Interviewer: How does a nanobody grip a surface where water-loving carboxylates lie among exposed aromatic rings and prolines? This site on the loader and inhibitor of G40P protein poses that problem.

The target sequence: MDSTEIISQLIQRRKDLHPDDPAIQEIWNEMVEVLKDNEEKTISLFNSSSKEELYWLSEIFEDLSFEFQSKKLIDCLLELQEKSPDIDMEDDILYAKESMNNDQ

The starting nanobody: EVQLVESGGGLVQPGRSLTLSCAASGFTGIPKVMGWYRQAPGKQRELVALIDADKPYYADSVKGRFTISRDNAKNSIYLQMNSLRPEDTALYYCAKIIIRGSYYGNDEYNYWGQGTQVTVSS

Designer: Every structure and binding outcome here comes from computation, not experiment. Numbering is sequential along each chain, and residues are the binder's unless I assign them to the target.

Initially, K32 in CDR1 forms a salt bridge with target D92, while K96 and R100 in CDR3 pair with target D88 and E62. CDR2 rests against target P19. Each trial edits the best design so far, the template.

Interviewer: What do G29→L and P31→R in CDR1 do with A53→F in CDR2?

Designer: They are predicted to weaken binding greatly. G29 and P31 skim the target loop around D88, and A53's backbone hydrogen-bonds to target Y55. Three bulkier residues may not fit, but the variant has no reliable pose to inspect.

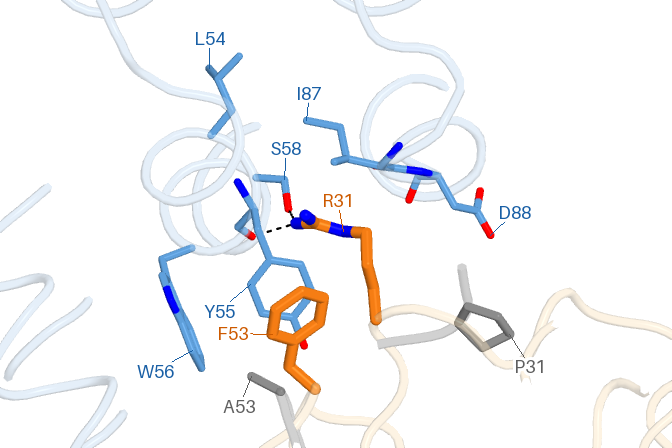
P31→R and A53→F near target Y55 and D88, with old side chains gray, new ones orange and target residues blue. In every panel, a dashed line is a polar contact in that particular model; only those that persist from model to model count as bonds in the text.

Interviewer: And K32→T, Y57→S and Y111→I, one in each CDR?

Designer: The predicted effect is strongly negative. The edits remove side chains that bond to target D92, the L17 backbone and D91, respectively. The variant cannot be placed confidently, so I cannot say which loss matters most.

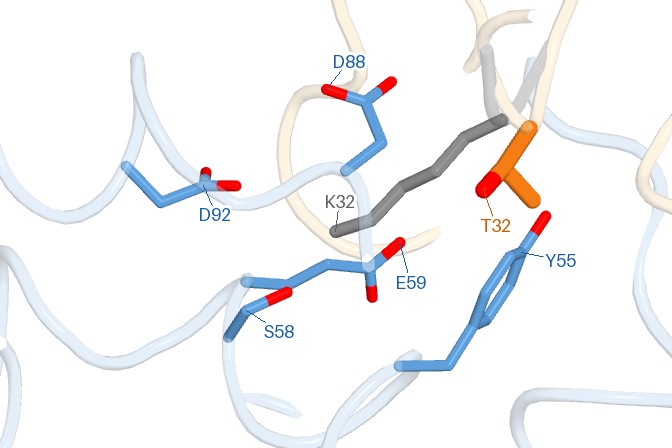
K32→T, overlaid on the earlier pose, near target Y55, D88 and D92.

Interviewer: What about G29→S with S102→Y in CDR3?

Designer: This pair is predicted to improve binding, and both edits enter the template. S29 settles against target D86 and D88, which glycine only grazes. Y102 brushes target P22 and Q25, whereas serine has no stable partner. Either edit could help by extending the contact surface.

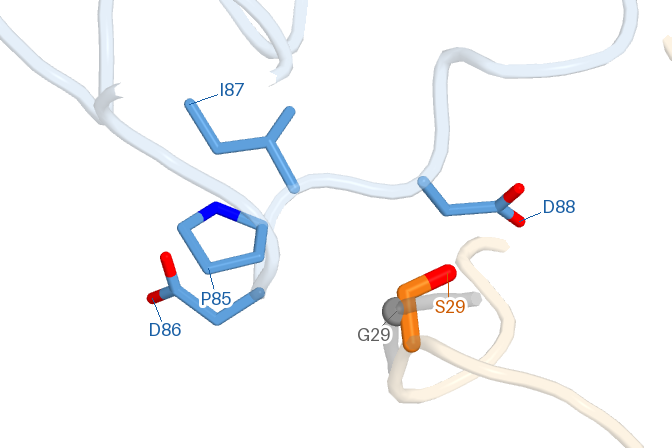
G29→S beside target D86 and D88.

Interviewer: Does Y109→F in CDR3 change anything?

Designer: Predicted binding is essentially unchanged, so Y109 stays. Its glancing contact with target Y95, lost with phenylalanine, apparently contributes little.

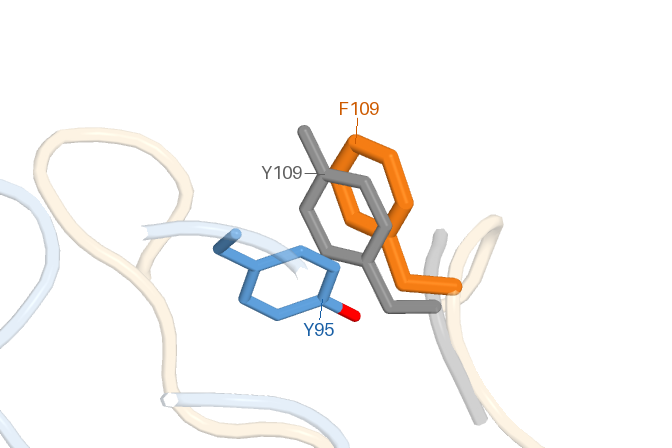
Y109→F near target Y95.

Interviewer: How do P31→E and K32→H fare?

Designer: They come out far behind in the prediction, with no dependable pose. Glutamate adds negative charge near target D88, while mostly neutral histidine replaces the lysine paired with target D92. Charge mismatch is plausible, but neither edit is isolated.

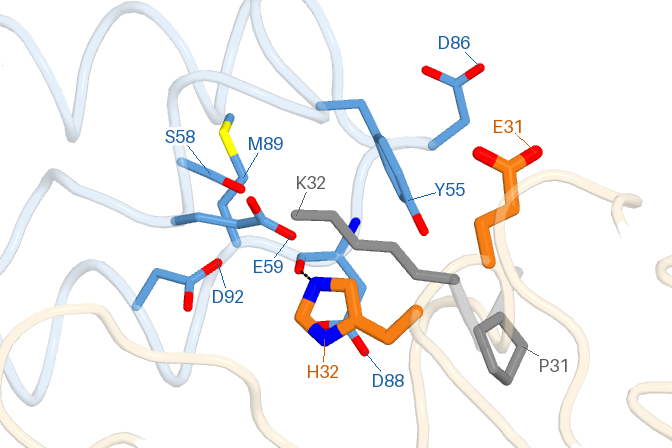
P31→E and K32→H near target Y55, D88 and D92.

Interviewer: What follows from K55→Y in CDR2, with R100→V and G105→I in CDR3?

Designer: They are predicted to impair binding severely. Y55 gains packing against target K15 and W56, but I105 loses a faint contact with target D20. V100 still touches target Y95 but cannot form arginine's salt bridge to target E62, a likely cost.

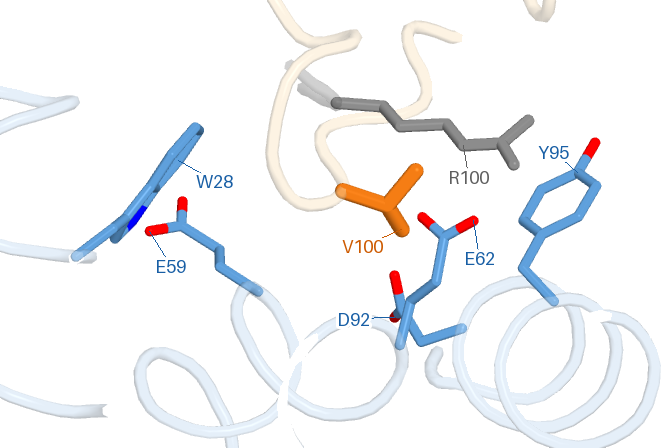
R100→V among target E62, D92 and Y95.

Interviewer: And I98→H alone, in CDR3?

Designer: It is predicted to boost binding greatly and joins the template. Both side chains lie against target Y95, so that contact does not explain the gain. Histidine may better suit the nearby acids. The interface also shifts: K55 pairs with target D16, I99 moves onto target E59, and R100 meets target W28.

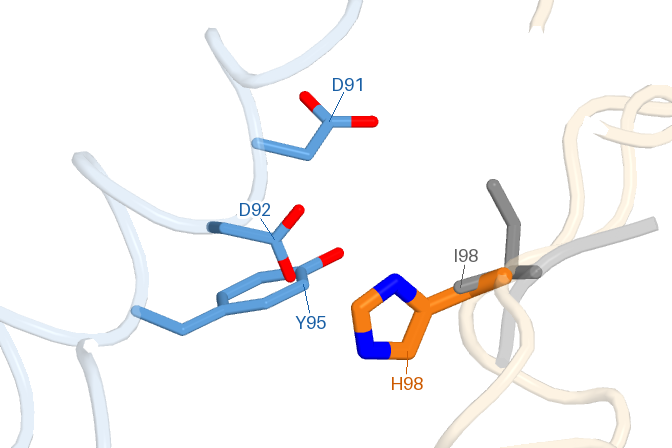
I98→H beside target D91, D92 and Y95.

Interviewer: What happens with P31→Y and, in CDR3, Y103→M?

Designer: The prediction is about level, and the template stands. Y31 adds packing against target Y55 and I87. M103 keeps contact with target I24 and W28 but gives up tyrosine's hydrogen bonds to the target backbone. Gains and losses may cancel.

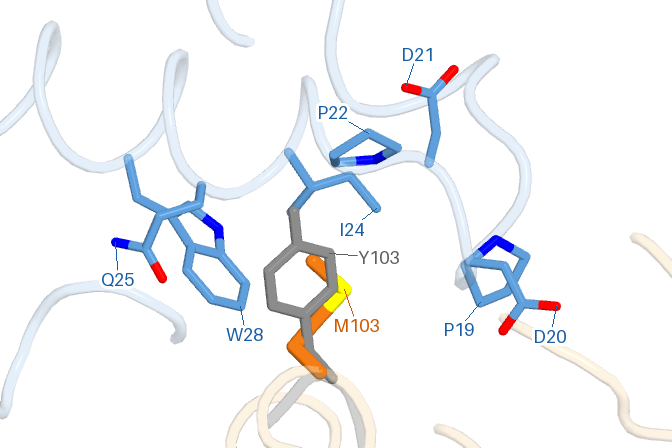
Y103→M near target I24, Q25 and W28.

Interviewer: What about T28→F in CDR1?

Designer: The predicted effect is neutral, so T28 remains. A hydrogen bond to target E90 becomes packing against the same residue, apparently an even trade.

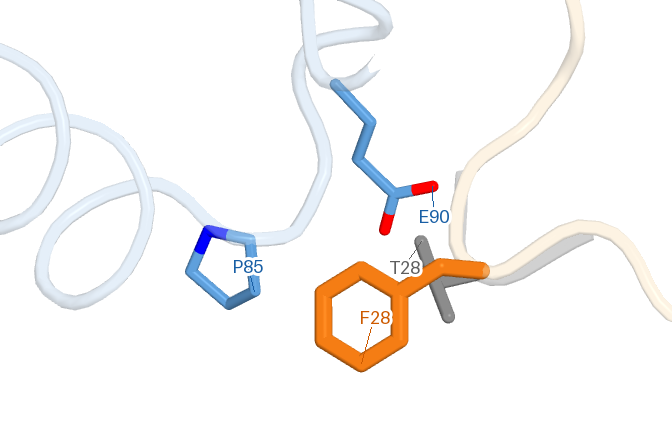
T28→F near target P85 and E90.

Interviewer: And K96→T?

Designer: This edit is predicted to diminish binding sharply. In the template, K96 bridges target D88 and D91. Threonine reaches neither, and Y111 loses its hydrogen bond to target D91. A long, positive side chain seems necessary between these acids.

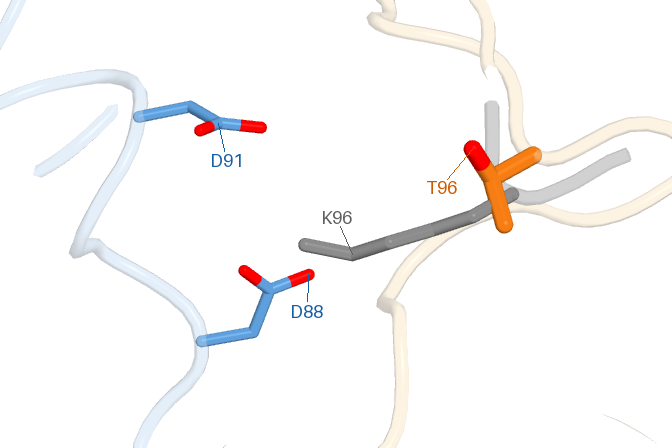
K96→T beside target D88 and D91.

Interviewer: How do K32→N, H98→R and R100→N combine?

Designer: They come out far behind in the prediction. N32 retains packing against target Y55 and D88, and R98 gains salt bridges to target E62 and D92. However, N100 loses those to target E62 and D63, suggesting that the placement of a positive charge matters.

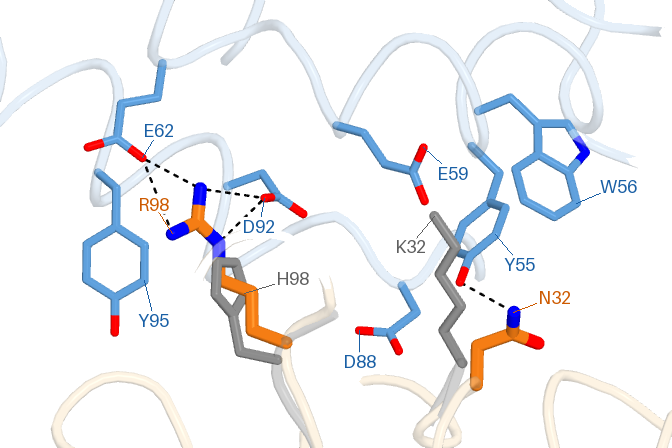
K32→N and H98→R among target Y55, E62, D92 and Y95.

Interviewer: What do T28→Y, K55→D and R100→L give?

Designer: A large negative effect is predicted. Y28 trades its hydrogen bond to target E90 for packing. D55 loses lysine's pairing with target D16, and L100 touches target W28 without bridging target E62 and D63. The missing charge pairs probably outweigh the packing.

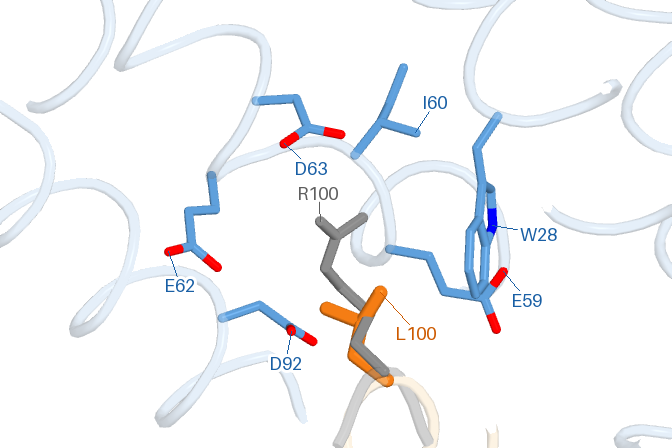
R100→L near target W28, E62 and D63.

Interviewer: And K32→H, Y103→M and Y109→R?

Designer: Together they are predicted to strengthen binding, and all enter the template. H32 and M103 shed hydrogen bonds to the target backbone but keep most of their packing. R109 preserves contact with target Y95 and adds a salt bridge to target E62. That bridge is a plausible cause, though unisolated. Histidine at 32 is evidently acceptable in this setting.

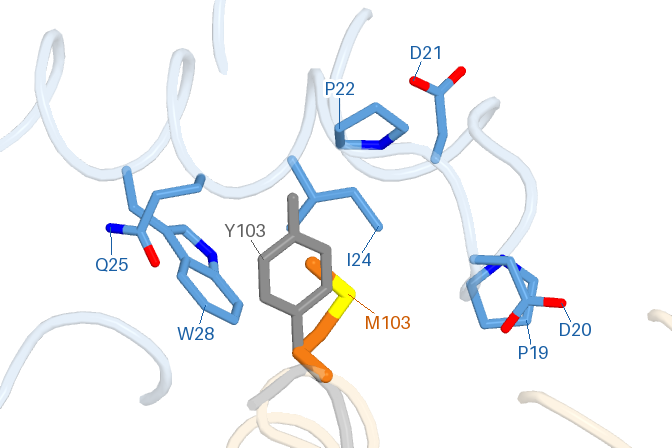
Y103→M beside target I24 and W28.

Interviewer: What does S29→I do?

Designer: It is predicted to weaken binding greatly. Serine nestles against target D86 and D88 and hydrogen-bonds to target E90, while isoleucine holds no lasting contact. T28 also loses target E90, and H32 leaves target Y55. A branched hydrophobe probably displaces this closely fitted loop.

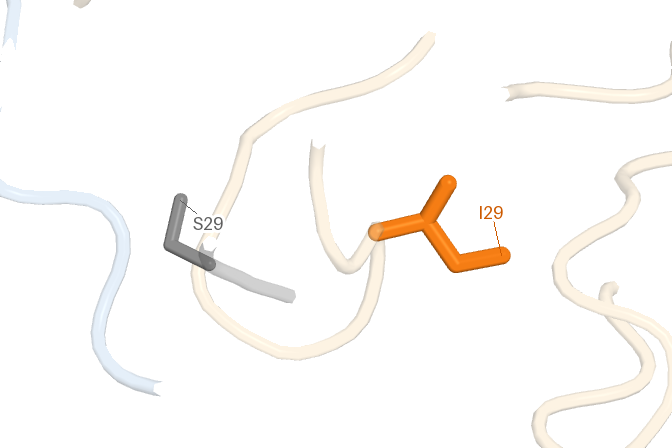
S29→I, with the old binder overlaid on the new pose and no target residue close enough to draw.

Interviewer: What about P31→R with I99→L?

Designer: The predicted effect is strongly negative. R31 gains backbone hydrogen bonds to target Y55 and D88, but S29's side chain loses target E90. L99 lies against target P19 and W28 instead of E59, and R100 loses packing against target E62. Either edit may unsettle its neighbors.

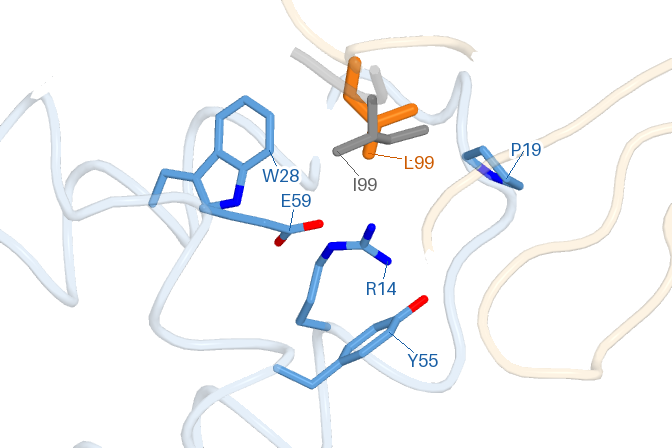
I99→L among target P19, W28 and E59.

Interviewer: And I30→S in CDR1, with H98→G and I99→R?

Designer: These are predicted to impair binding heavily. S30 loses the backbone pairing with target D86, and G98 gives up histidine's contacts with target D92 and Y95. R99 gains salt bridges to target E59 and D92 but approaches the positive target R14. Lost fit and repulsion could both contribute.

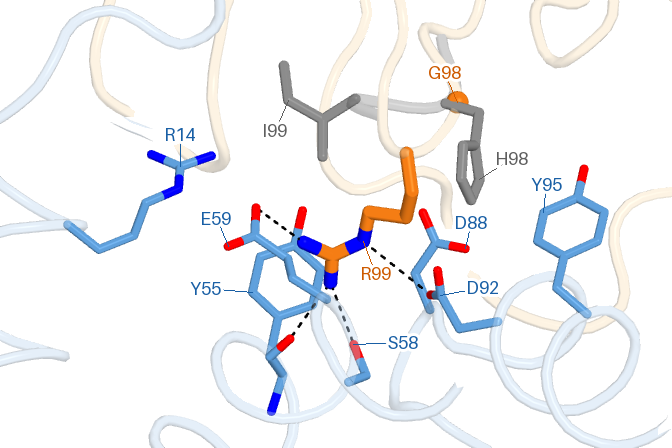
H98→G and I99→R near target R14, E59, D92 and Y95.

Interviewer: How does I99→L fare with Y102→F?

Designer: The pair comes out far behind in the prediction. In the template, Y102 rests on target P19 and D20 and hydrogen-bonds to the latter. Phenylalanine, lacking the hydroxyl, keeps neither contact. L99 again leaves target E59, and R100 loses its bridge to target E62. Leucine is suspect, but never appears alone.

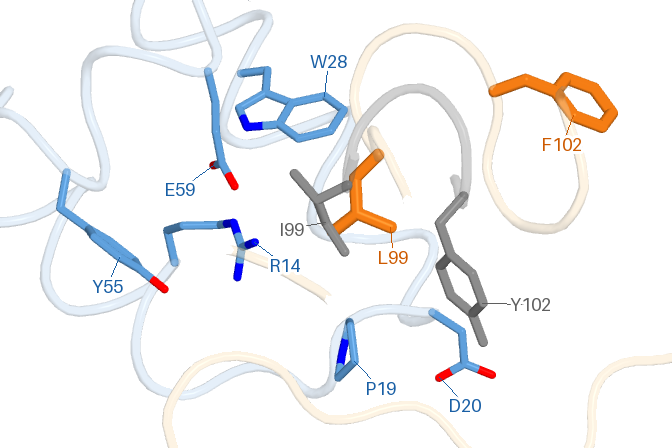
I99→L and Y102→F near target P19, D20, W28 and E59.

Interviewer: Which design is best overall?

Designer: The one carrying G29→S, K32→H, I98→H, S102→Y, Y103→M and Y109→R. It comes out far ahead of the start in the prediction, with a confidently modelled interface.

Its sequence: EVQLVESGGGLVQPGRSLTLSCAASGFTSIPHVMGWYRQAPGKQRELVALIDADKPYYADSVKGRFTISRDNAKNSIYLQMNSLRPEDTALYYCAKIHIRGYMYGNDERNYWGQGTQVTVSS

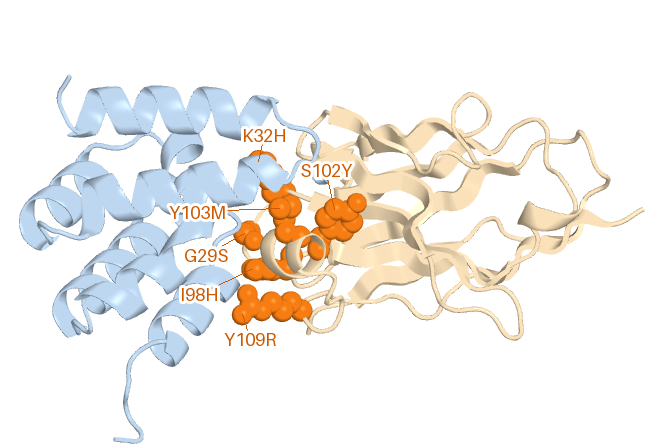
The final complex, with the target pale blue, the binder pale orange and side chains differing from the start as orange spheres.

Interviewer: What does this target want from a binder?

Designer: The predictions favor well-placed positive side chains: K96 at target D88, R100 at target E62 and D63, R109 at target E62, and K55 at target D16. They also favor small, polar S29 by target E90 and histidine at 98 against target D92 and Y95. Single edits support positions 29, 96 and 98, while the rest is inferred from combinations.

Around these, the preferred design has I99 against target E59, Y102 bonded to target D20, and a hydrophobic side chain at 103 over target I24 and W28. The predictions argue against a bulky hydrophobe at 29, removing the charges at 96 or 100, and assuming that any extra arginine helps on an acidic surface.